Client: The target is an N-acetyltransferase domain-containing protein from Bacillales: MKLPLLQVETERLSIRPFQKEDYKSWLDGFQMRLPAQYKYDDGYHDMSSSTKEWFTEWIRGFDEAAHRDEMYVLGIFRKEDGANIGKLELIKILRMDYQWAMMGYSIHNQYWKSGYGVESVKAALSLFFNSLHFHRIELHIHVDNEPSVRLAERAGFSFECKREAFSLENDRWMDFLIYFKNKEMDI
The starting nanobody is: QVQLQESGGGLVQAGGSLTLSCAVSGLTSSVYAVGWFRQAPGKEREFVAAIRLSGGRTYYTDSVKGRFTISRDNAKNTVFLQMNSLKPEDTAVYYCAAALVPSPFIRVIDSVYDYWGQGTQVTVSS

Backbone model:
Amino acid sequence: MKLPLLQVETERLSIRPFQKEDYKSWLDGFQMRLPAQYKYDDGYHDMSSSTKEWFTEWIRGFDEAAHRDEMYVLGIFRKEDGANIGKLELIKILRMDYQWAMMGYSIHNQYWKSGYGVESVKAALSLFFNSLHFHRIELHIHVDNEPSVRLAERAGFSFECKREAFSLENDRWMDFLIYFKNKEMDI
Amino acid sequence: QVQLQESGGGLVQAGGSLTLSCAVSGLTSSVYAVGWFRQAPGKEREFVAAIRLSGGRTYYTDSVKGRFTISRDNAKNTVFLQMNSLKPEDTAVYYCAAALVPSPFIRVIDSVYDYWGQGTQVTVSS
């Protein structure tokens, strides 16, 4: 599959695949993380042992996954200083008559409460609809993850349903909220 | 670089138990999650279980709930998959894998796992 240009910009952000030159900003993003602030915050994770050579192979792996139409990974970069704010991930569920995917996002917790999450998700949706030709993008959110629910609503996703007992975690079946966004069509 | 070595596979009768081990070496402090996947003959590799090494949060595929338990030692260098009440459909090559970068999709897609073991055969006879 030939890949389109996977880049979009907002007033403050550039959203694009990682490049090998991004290693320092990528590593700094993890190294400056704060301790976990709530249940769904991964908190600090020491990536200092990951080399530039490892990082180069890591991004090459995602380039290959994108060429197979399996998964797409975009870095979120602040234009002011080049900081890597986080990343967005998109996984194809089904092409054919559905053009259907789910997405996830990770904003490093030192950058929370600045609107970067909503800004980046909104921009990425236009890229996924227009350049990757998806019709439907979903967010799957744990029922008690209120910050993610608020982000989904602010980014213009619509609530569809609760999927009861959808995922097994810590020996318990967990409920998920399904939020979706469809590409707007004249038909 | 991270290296993974599985052990503990073998032949067992239906209803029996096995414990698989995944020895993790190298840059172990950078490992975010360890997962187990399995591949039966003629089928695609599928997710079985995963554990986040920070906080110990665990994930399981539907077909193994209540029968399999993923755990780790206190030094976090070995991850275990305790498999109880084994069924013939559990027959597969079992792989452990490590992800270094946090992702919401460690239970969804194998592309987020950066390192893979060579696999260990589990065979469940009737």
């Amino acid at each position: 599959m030939k890949l389109p240009l996977l880049q979009v910009e907002t007033e403050r952000l550039s959203i694009r695949p990682f490049q090998k030159e991004d290693y320092k900003s990528w590593l700094d993003g993890f190294q400056m993380r704060l301790p976990a602030q709530y249940k769904y915050d991964d908190g600090y994770h020491d990536m200092s042992s990951s080399t530039k050579e490892w990082f180069t192979e890591w991004i090459r792996g995602f380039d290959e996954a994108a060429h197979r139409d399996e998964m797409y990974v975009l870095g979120i970069f602040r234009k002011e200083d080049g900081a890597n704010i986080g990343k967005l991930e998109l996984i194809k569920i089904l092409r054919m008559d559905y053009q259907w995917a789910m997405m996830g996002y990770s904003i490093h917790n030192q950058y929370w409460k600045s609107g970067y999450g909503v800004e980046s998700v909104k921009a990425a949706l236009s890229l996924f609809f227009n350049s990757l030709h998806f019709h439907r993008i979903e967010l799957h959110i744990h029922v008690d993850n209120e910050p993610s629910v608020r982000l989904a609503e602010r980014a213009g996703f619509s609530f569809e349903c609760k999927r009861e007992a959808f995922s097994l975690e810590n020996d318990r079946w967990m409920d998920f909220l399904i939020y979706f966004k469809n590409k707007e069509m004249d038909i | 670089q991270v290296q993974l070595q599985e052990s503990g596979g073998g032949l067992v009768q239906a209803g029996g138990s096995l414990t698989l081990s995944c020895a993790v070496s190298g840059l172990t402090s950078s490992v975010y999650a360890v997962g187990w996947f399995r591949q039966a003959p003629g089928k695609e590799r599928e997710f079985v279980a995963a554990i986040r090494l920070s906080g110990g949060r665990t994930y399981y595929t539907d077909s193994v709930k209540g029968r399999f338990t993923i755990s780790r030692d206190n030094a976090k260098n070995t991850v275990f998959l305790q498999m109880n009440s084994l069924k013939p459909e559990d027959t597969a090559v079992y792989y452990c894998a490590a992800a270094l970068v946090p992702s919401p999709f460690i239970r969804v897609i194998d592309s987020v796992y950066d390192y893979w073991g060579q696999g260990t055969q589990v065979t469940v006879s009737s």
Where does it sit?

Consultant: Its CDR3 lies across target helices bearing Phe30, Trp54 and Trp58 and strands bearing Glu89, Ile91 and Met102. CDR1 meets the loop around His45, and CDR2 the loop around Asn170. Numbering is sequential along each chain, with no antibody scheme. All structures and outcomes here are computed, not measured.

Client: The first mutant has L27F and S111R. Binder Leu27 rests on target Ser49, and Ser111 grazes the Phe62 region. These swaps would impair predicted recognition. True?

Consultant: Not true; it improves, making this the incumbent. Phe27 still meets Ser49, while Arg111 reaches Phe62, Ala65 and Met71 and forms a salt bridge with Glu70, despite nearby Arg68. That reach may help, though neither swap is isolated.

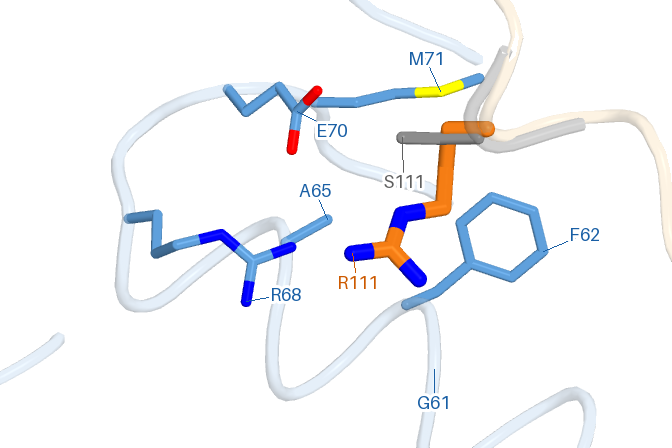
S111R near Phe62, Arg68 and Glu70, with old side chains gray, new ones orange and target residues blue. Each close-up shows one of several predicted models, with close polar atoms joined by dashes; some don't hold up in repeat predictions, and the text doesn't count them.

Client: Binder Gly56 skims target Asn170, and Ser103 hydrogen-bonds to Glu89. Is predicted binding better with G56L and S103G?

Consultant: No, far worse. Leu56 adds little and Gly103 loses the bond, though binder Ser30 gains one to Ser49. The missing hydroxyl is a plausible cause.

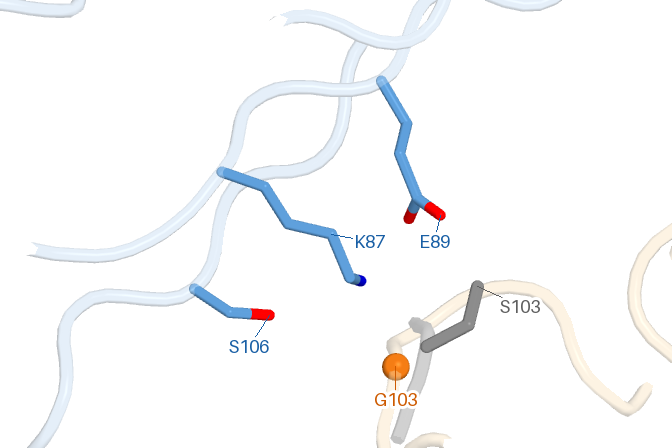
S103G beside target Lys87 and Glu89.

Client: Binder Ser29 brushes target Asp46 and Ser49; Ser30 hydrogen-bonds to His45 and Asp46. True or false: with S29D and S30T, predicted binding falls below the incumbent's.

Consultant: False; it holds about level. Asp29 has no stable contact, and Thr30 keeps only the backbone bond to His45, so the Asp46 bond looks dispensable.

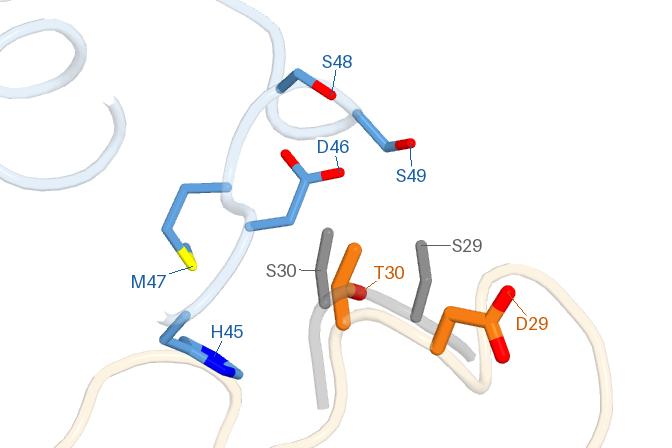
S29D and S30T along target His45 to Ser49.

Client: Binder Arg107 bonds to target Ser167 and pairs with Glu169, as Arg111 does with Glu70. Label R107G with R111S a predicted gain, loss or neutral.

Consultant: Neutral. Both salt bridges vanish, while binder Ser30 gains a bond to Ser49. Neither arginine seems essential, perhaps because water competes for these charges.

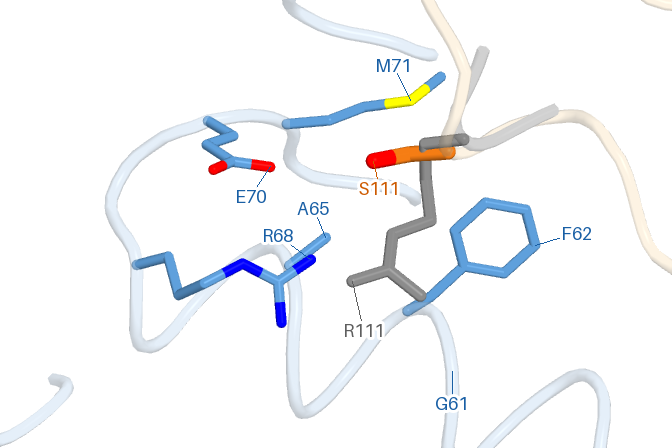
R111S near target Phe62 and Glu70.

Client: Binder Val101 nestles against target Phe30, Trp54 and Trp58, and Arg111 lies on Phe62. Should V101Y with R111L keep, gain or lose binding?

Consultant: It is expected to lose heavily, with no reliable placement on the target. Since Arg111 seems replaceable, I suspect tyrosine overfills the aromatic pocket.

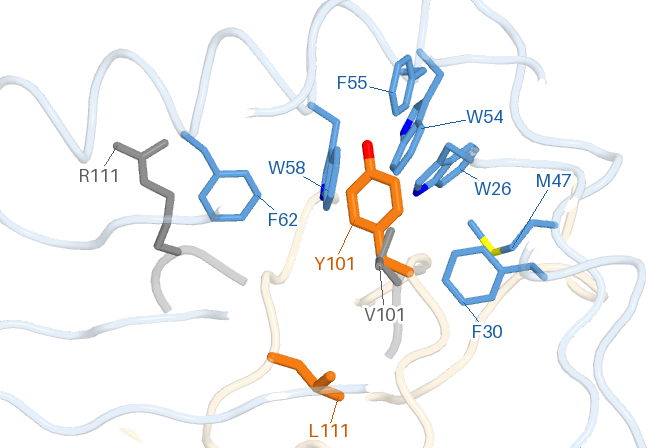
V101Y and R111L, overlaid on the earlier pose, with target Phe30, Trp54 and Phe62.

Client: Binder Val31 grazes target His45, and Val112 touches Met71. Would you keep or drop V31E with V112I?

Consultant: Drop it; predicted binding suffers. Both positions keep their contacts, but binder Phe27 leaves Ser49 and Ser30 loses its Asp46 bond. The new charge may unsettle CDR1, though the contacts don't establish that.

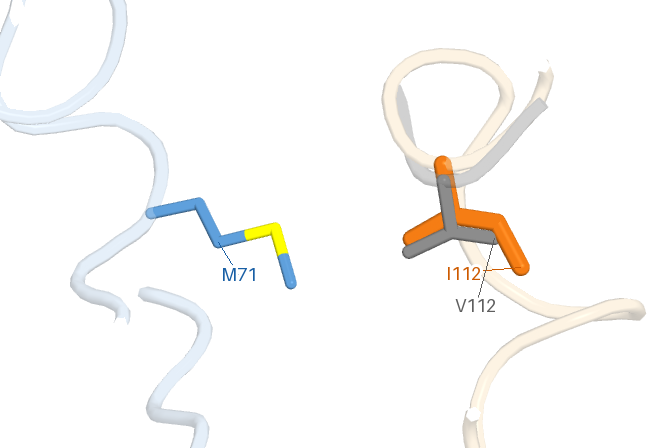
V112I beside target Met71.

Client: Binder Ser29 sits lightly by target Ser49, and Asp114 leans on Trp54. S29Y with D114I would impair predicted recognition. True?

Consultant: True, severely, and no trustworthy pose emerges. Tyrosine might crowd the target loop, or isoleucine might disturb the base of CDR3.

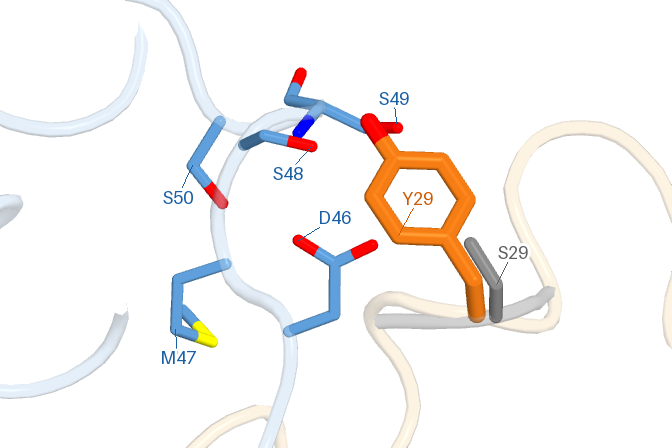
S29Y, overlaid on the earlier pose, beside target Asp46 to Ser50.

Client: Binder Leu100 touches target Trp54 and bonds through its backbone to His45. Phe105 covers Glu89, Ile91 and Met102 through Gly104. Do L100F and F105D improve predicted binding?

Consultant: No, it is far worse, without a dependable pose. Aspartate puts a charge on a largely nonpolar patch beside acidic Glu89, a likely penalty, though Phe100 may contribute.

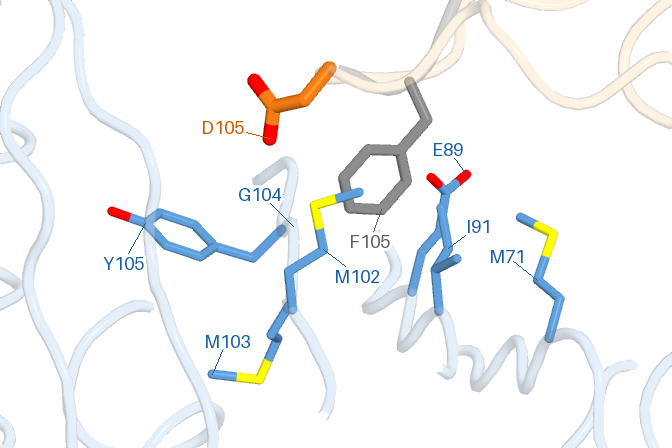
F105D against target Glu89, Ile91 and Met102.

Client: Binder Tyr32 hydrogen-bonds to target Asp42, and Pro104 rests on target Gly104. True or false: Y32P with P104T is predicted to trail the incumbent.

Consultant: True, it binds less well in the model. Thr104 adds a backbone bond to Glu89, but Pro32 trades Asp42 for His45, and binder Phe27 and Ser30 lose their holds. Proline probably distorts CDR1.

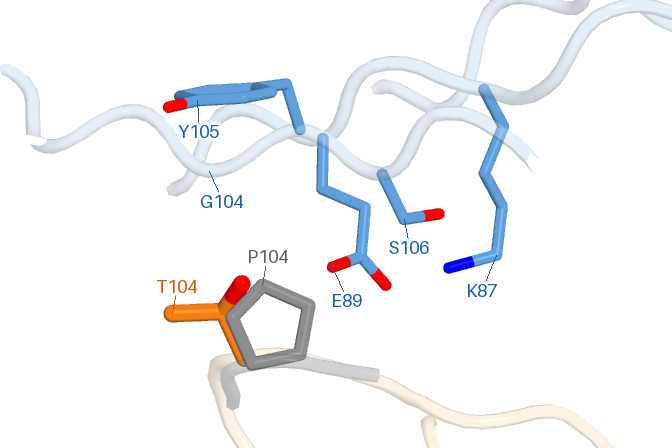
P104T near target Glu89 and Gly104.

Client: Binder Pro102 sits against target Phe30 and His45, its backbone bonded to Lys87; Ser29 is peripheral. Is S29N with P102L a predicted gain, loss or neutral?

Consultant: A large loss, with placement uncertain. Position 29 tolerates the similarly sized aspartate, so I suspect CDR3 needs proline's compact, rigid ring.

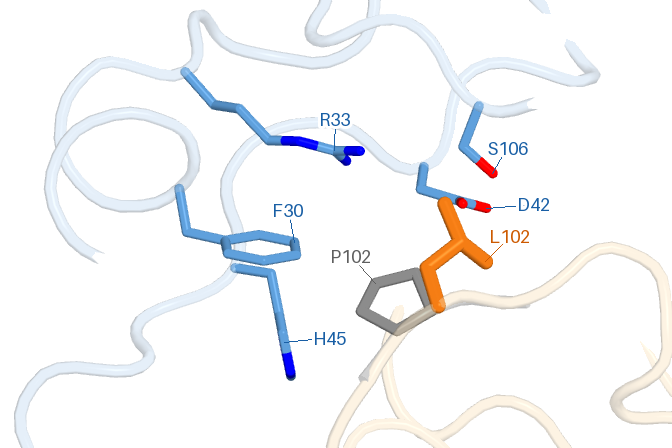
P102L, overlaid on the earlier pose, near target Phe30 and His45.

Client: Binder Phe27 touches target Ser49, and Val31 skims His45. What is expected of F27L with V31I?

Consultant: It is likely to keep its binding. Leu27 and Ile31 only graze those partners, suggesting some freedom among nonpolar residues at this edge.

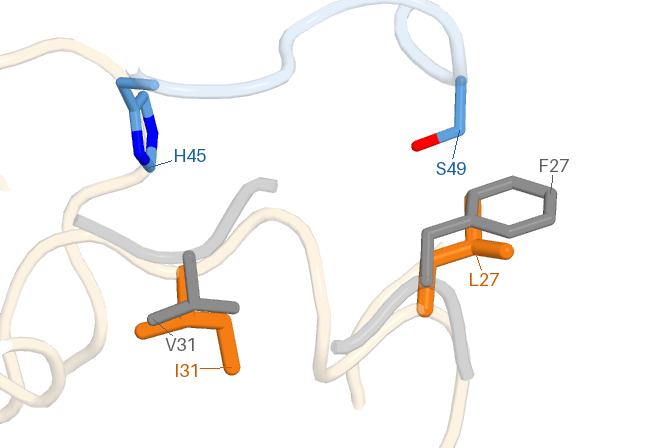
F27L and V31I beside target Ser49 and His45.

Client: Binder Phe105 spreads over the target strands, and Val108 touches Ile91. Keep or drop F105I with V108I?

Consultant: Drop it; predicted binding falls sharply, leaving no credible pose. Greasiness alone may not replace a broad, flat ring, though the second swap could share the blame.

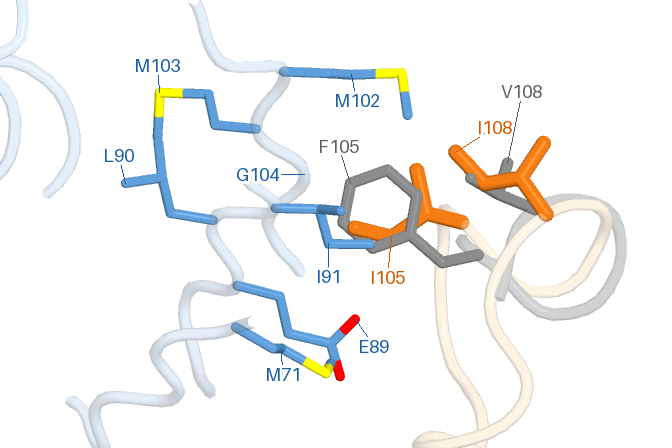
F105I and V108I over target Ile91 and Met102.

Client: Take V108I with S29G instead, again replacing the valine on target Ile91 and the serine near Ser49. This would impair predicted recognition. True?

Consultant: True. Ile108 shifts to Met102 and Gly29 bonds to Ser49, but binder Ser30 loses both hydrogen bonds and Arg107 its salt bridge. A looser CDR1 or a poorly fitting branched side chain could be responsible.

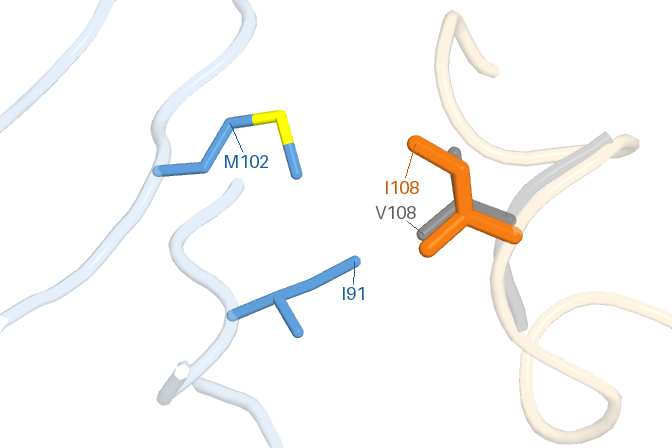
V108I beside target Ile91 and Met102.

Client: Binder Tyr32 holds target Asp42; Arg57 bonds to the Lys39 backbone and touches Tyr40 and Asn170. Is predicted binding better with Y32N and R57A?

Consultant: No, worse. Both shorter residues scarcely reach the target, and binder Pro102's new contact with Asp42 apparently cannot compensate.

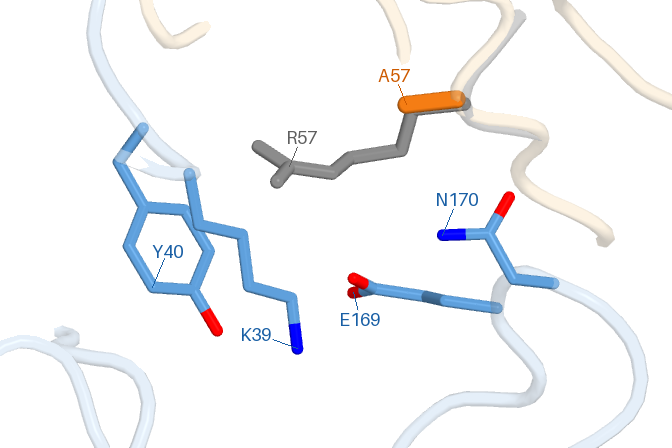
R57A near target Lys39, Tyr40 and Asn170.

Client: Binder Phe27 meets target Ser49, and Val101 fills the aromatic pocket. True or false: F27L with V101D weakens predicted binding.

Consultant: True. Leu27 keeps Ser49. Asp101 bonds to Trp26, pairs with Lys87 and retains Trp58, but gives up Phe30 and Trp54 and approaches Glu89. Binder Pro104 also leaves target Gly104. With Leu27 tolerated earlier, the charge in this pocket is the likelier cause.

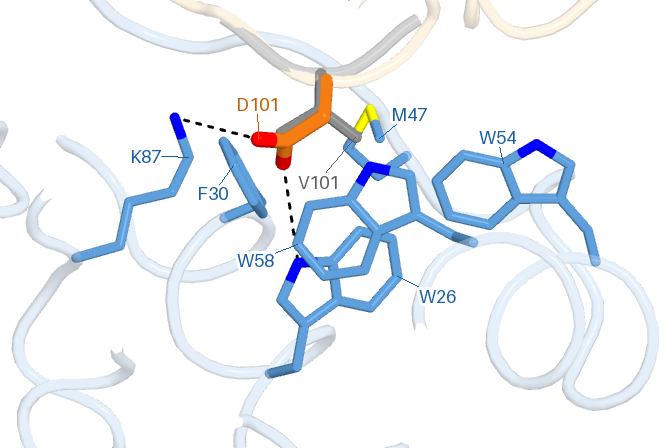
V101D among target Trp26, Trp58 and Lys87.

Client: Binder Arg57 lies along target Lys39 and Tyr40, and Val101 against Phe30 and the tryptophans. How would you label R57N with V101G?

Consultant: A large predicted loss, with no convincing pose. Glycine presumably empties the pocket and loosens CDR3; shortening Arg57 may add to that.

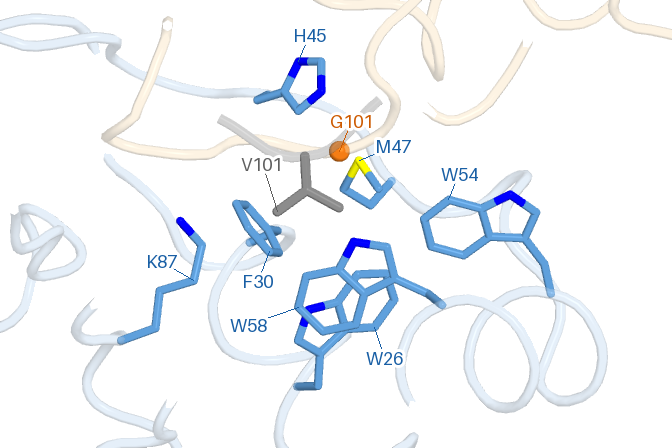
V101G, overlaid on the earlier pose, among target Phe30, Trp54 and Trp58.

Client: Binder Ser30 bonds to target His45 and Asp46, and Arg57 to Lys39. Should S30N with R57K keep, gain or lose binding?

Consultant: It is expected to keep it. Asn30 retains His45, touches Met47 and bonds to Ser50, while Lys57 keeps only Asn170 and binder Phe27 leaves Ser49. Gains and losses may cancel.

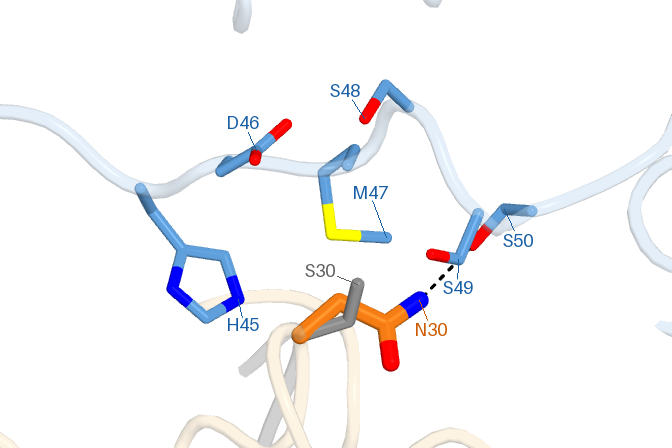
S30N along target His45 to Ser50.

Client: Binder Pro104 rests on target Gly104, and Val108 on Ile91. Keep or drop P104S with V108R?

Consultant: Keep it; predicted binding improves, and it becomes the incumbent. Ser104 makes a backbone bond to Glu89, Arg108 spans Ile91 and Met102 to hydrogen-bond with His140, and binder Phe105 adds Leu90. Arginine's long, flexible stem may fit where isoleucine struggles. Thr104 makes the same Glu89 bond in a losing mutant, so that bond alone guarantees nothing.

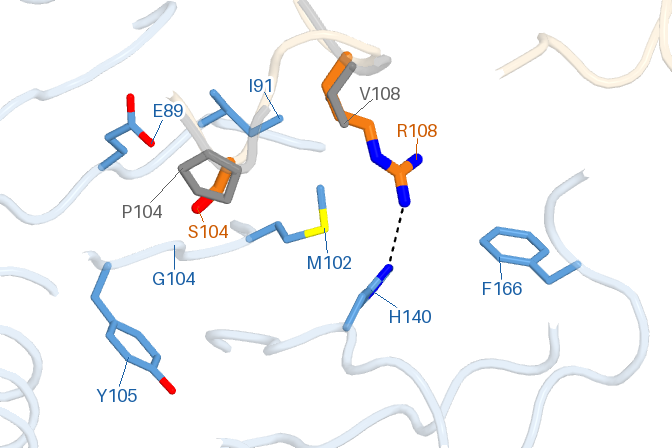
P104S and V108R near target Glu89, Met102 and His140.

Client: Which design is best overall?

Consultant: That one, carrying L27F, P104S, V108R and S111R. Its predicted binding is far better than the start's, with a confidently modelled interface: QVQLQESGGGLVQAGGSLTLSCAVSGFTSSVYAVGWFRQAPGKEREFVAAIRLSGGRTYYTDSVKGRFTISRDNAKNTVFLQMNSLKPEDTAVYYCAAALVPSSFIRRIDRVYDYWGQGTQVTVSS

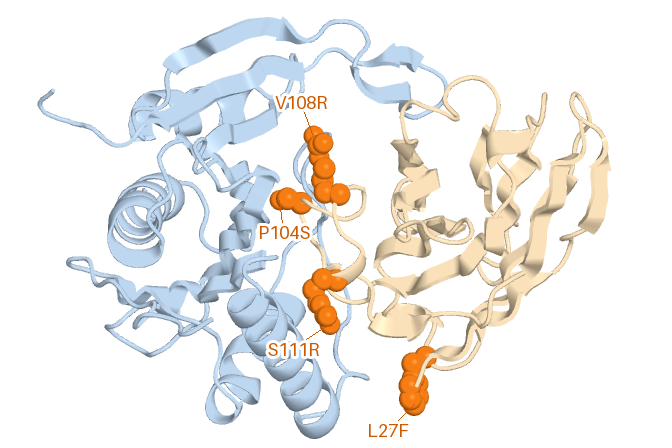
The final complex, target pale blue and binder pale orange, with changed side chains as orange spheres.

Client: What does this target want from a binder?

Consultant: The predictions favor an interface carried by CDR3, though paired swaps make individual credit tentative. They favor a small nonpolar Val101 in the target's aromatic pocket, a rigid Pro102, a Ser103 hydroxyl for Glu89 and a flat Phe105 on the strands. Ser104 and a long, polar-tipped Arg108 reaching His140 do well together. Outside CDR3, they favor Tyr32 on target Asp42 and binder residue 30's backbone bond to His45. Binder positions 27, 57, 107 and 111 allow some latitude. They disfavor bulk, charge or a hole at 101, losing the rings at 102 or 105, isoleucine at 108, and proline or asparagine at 32.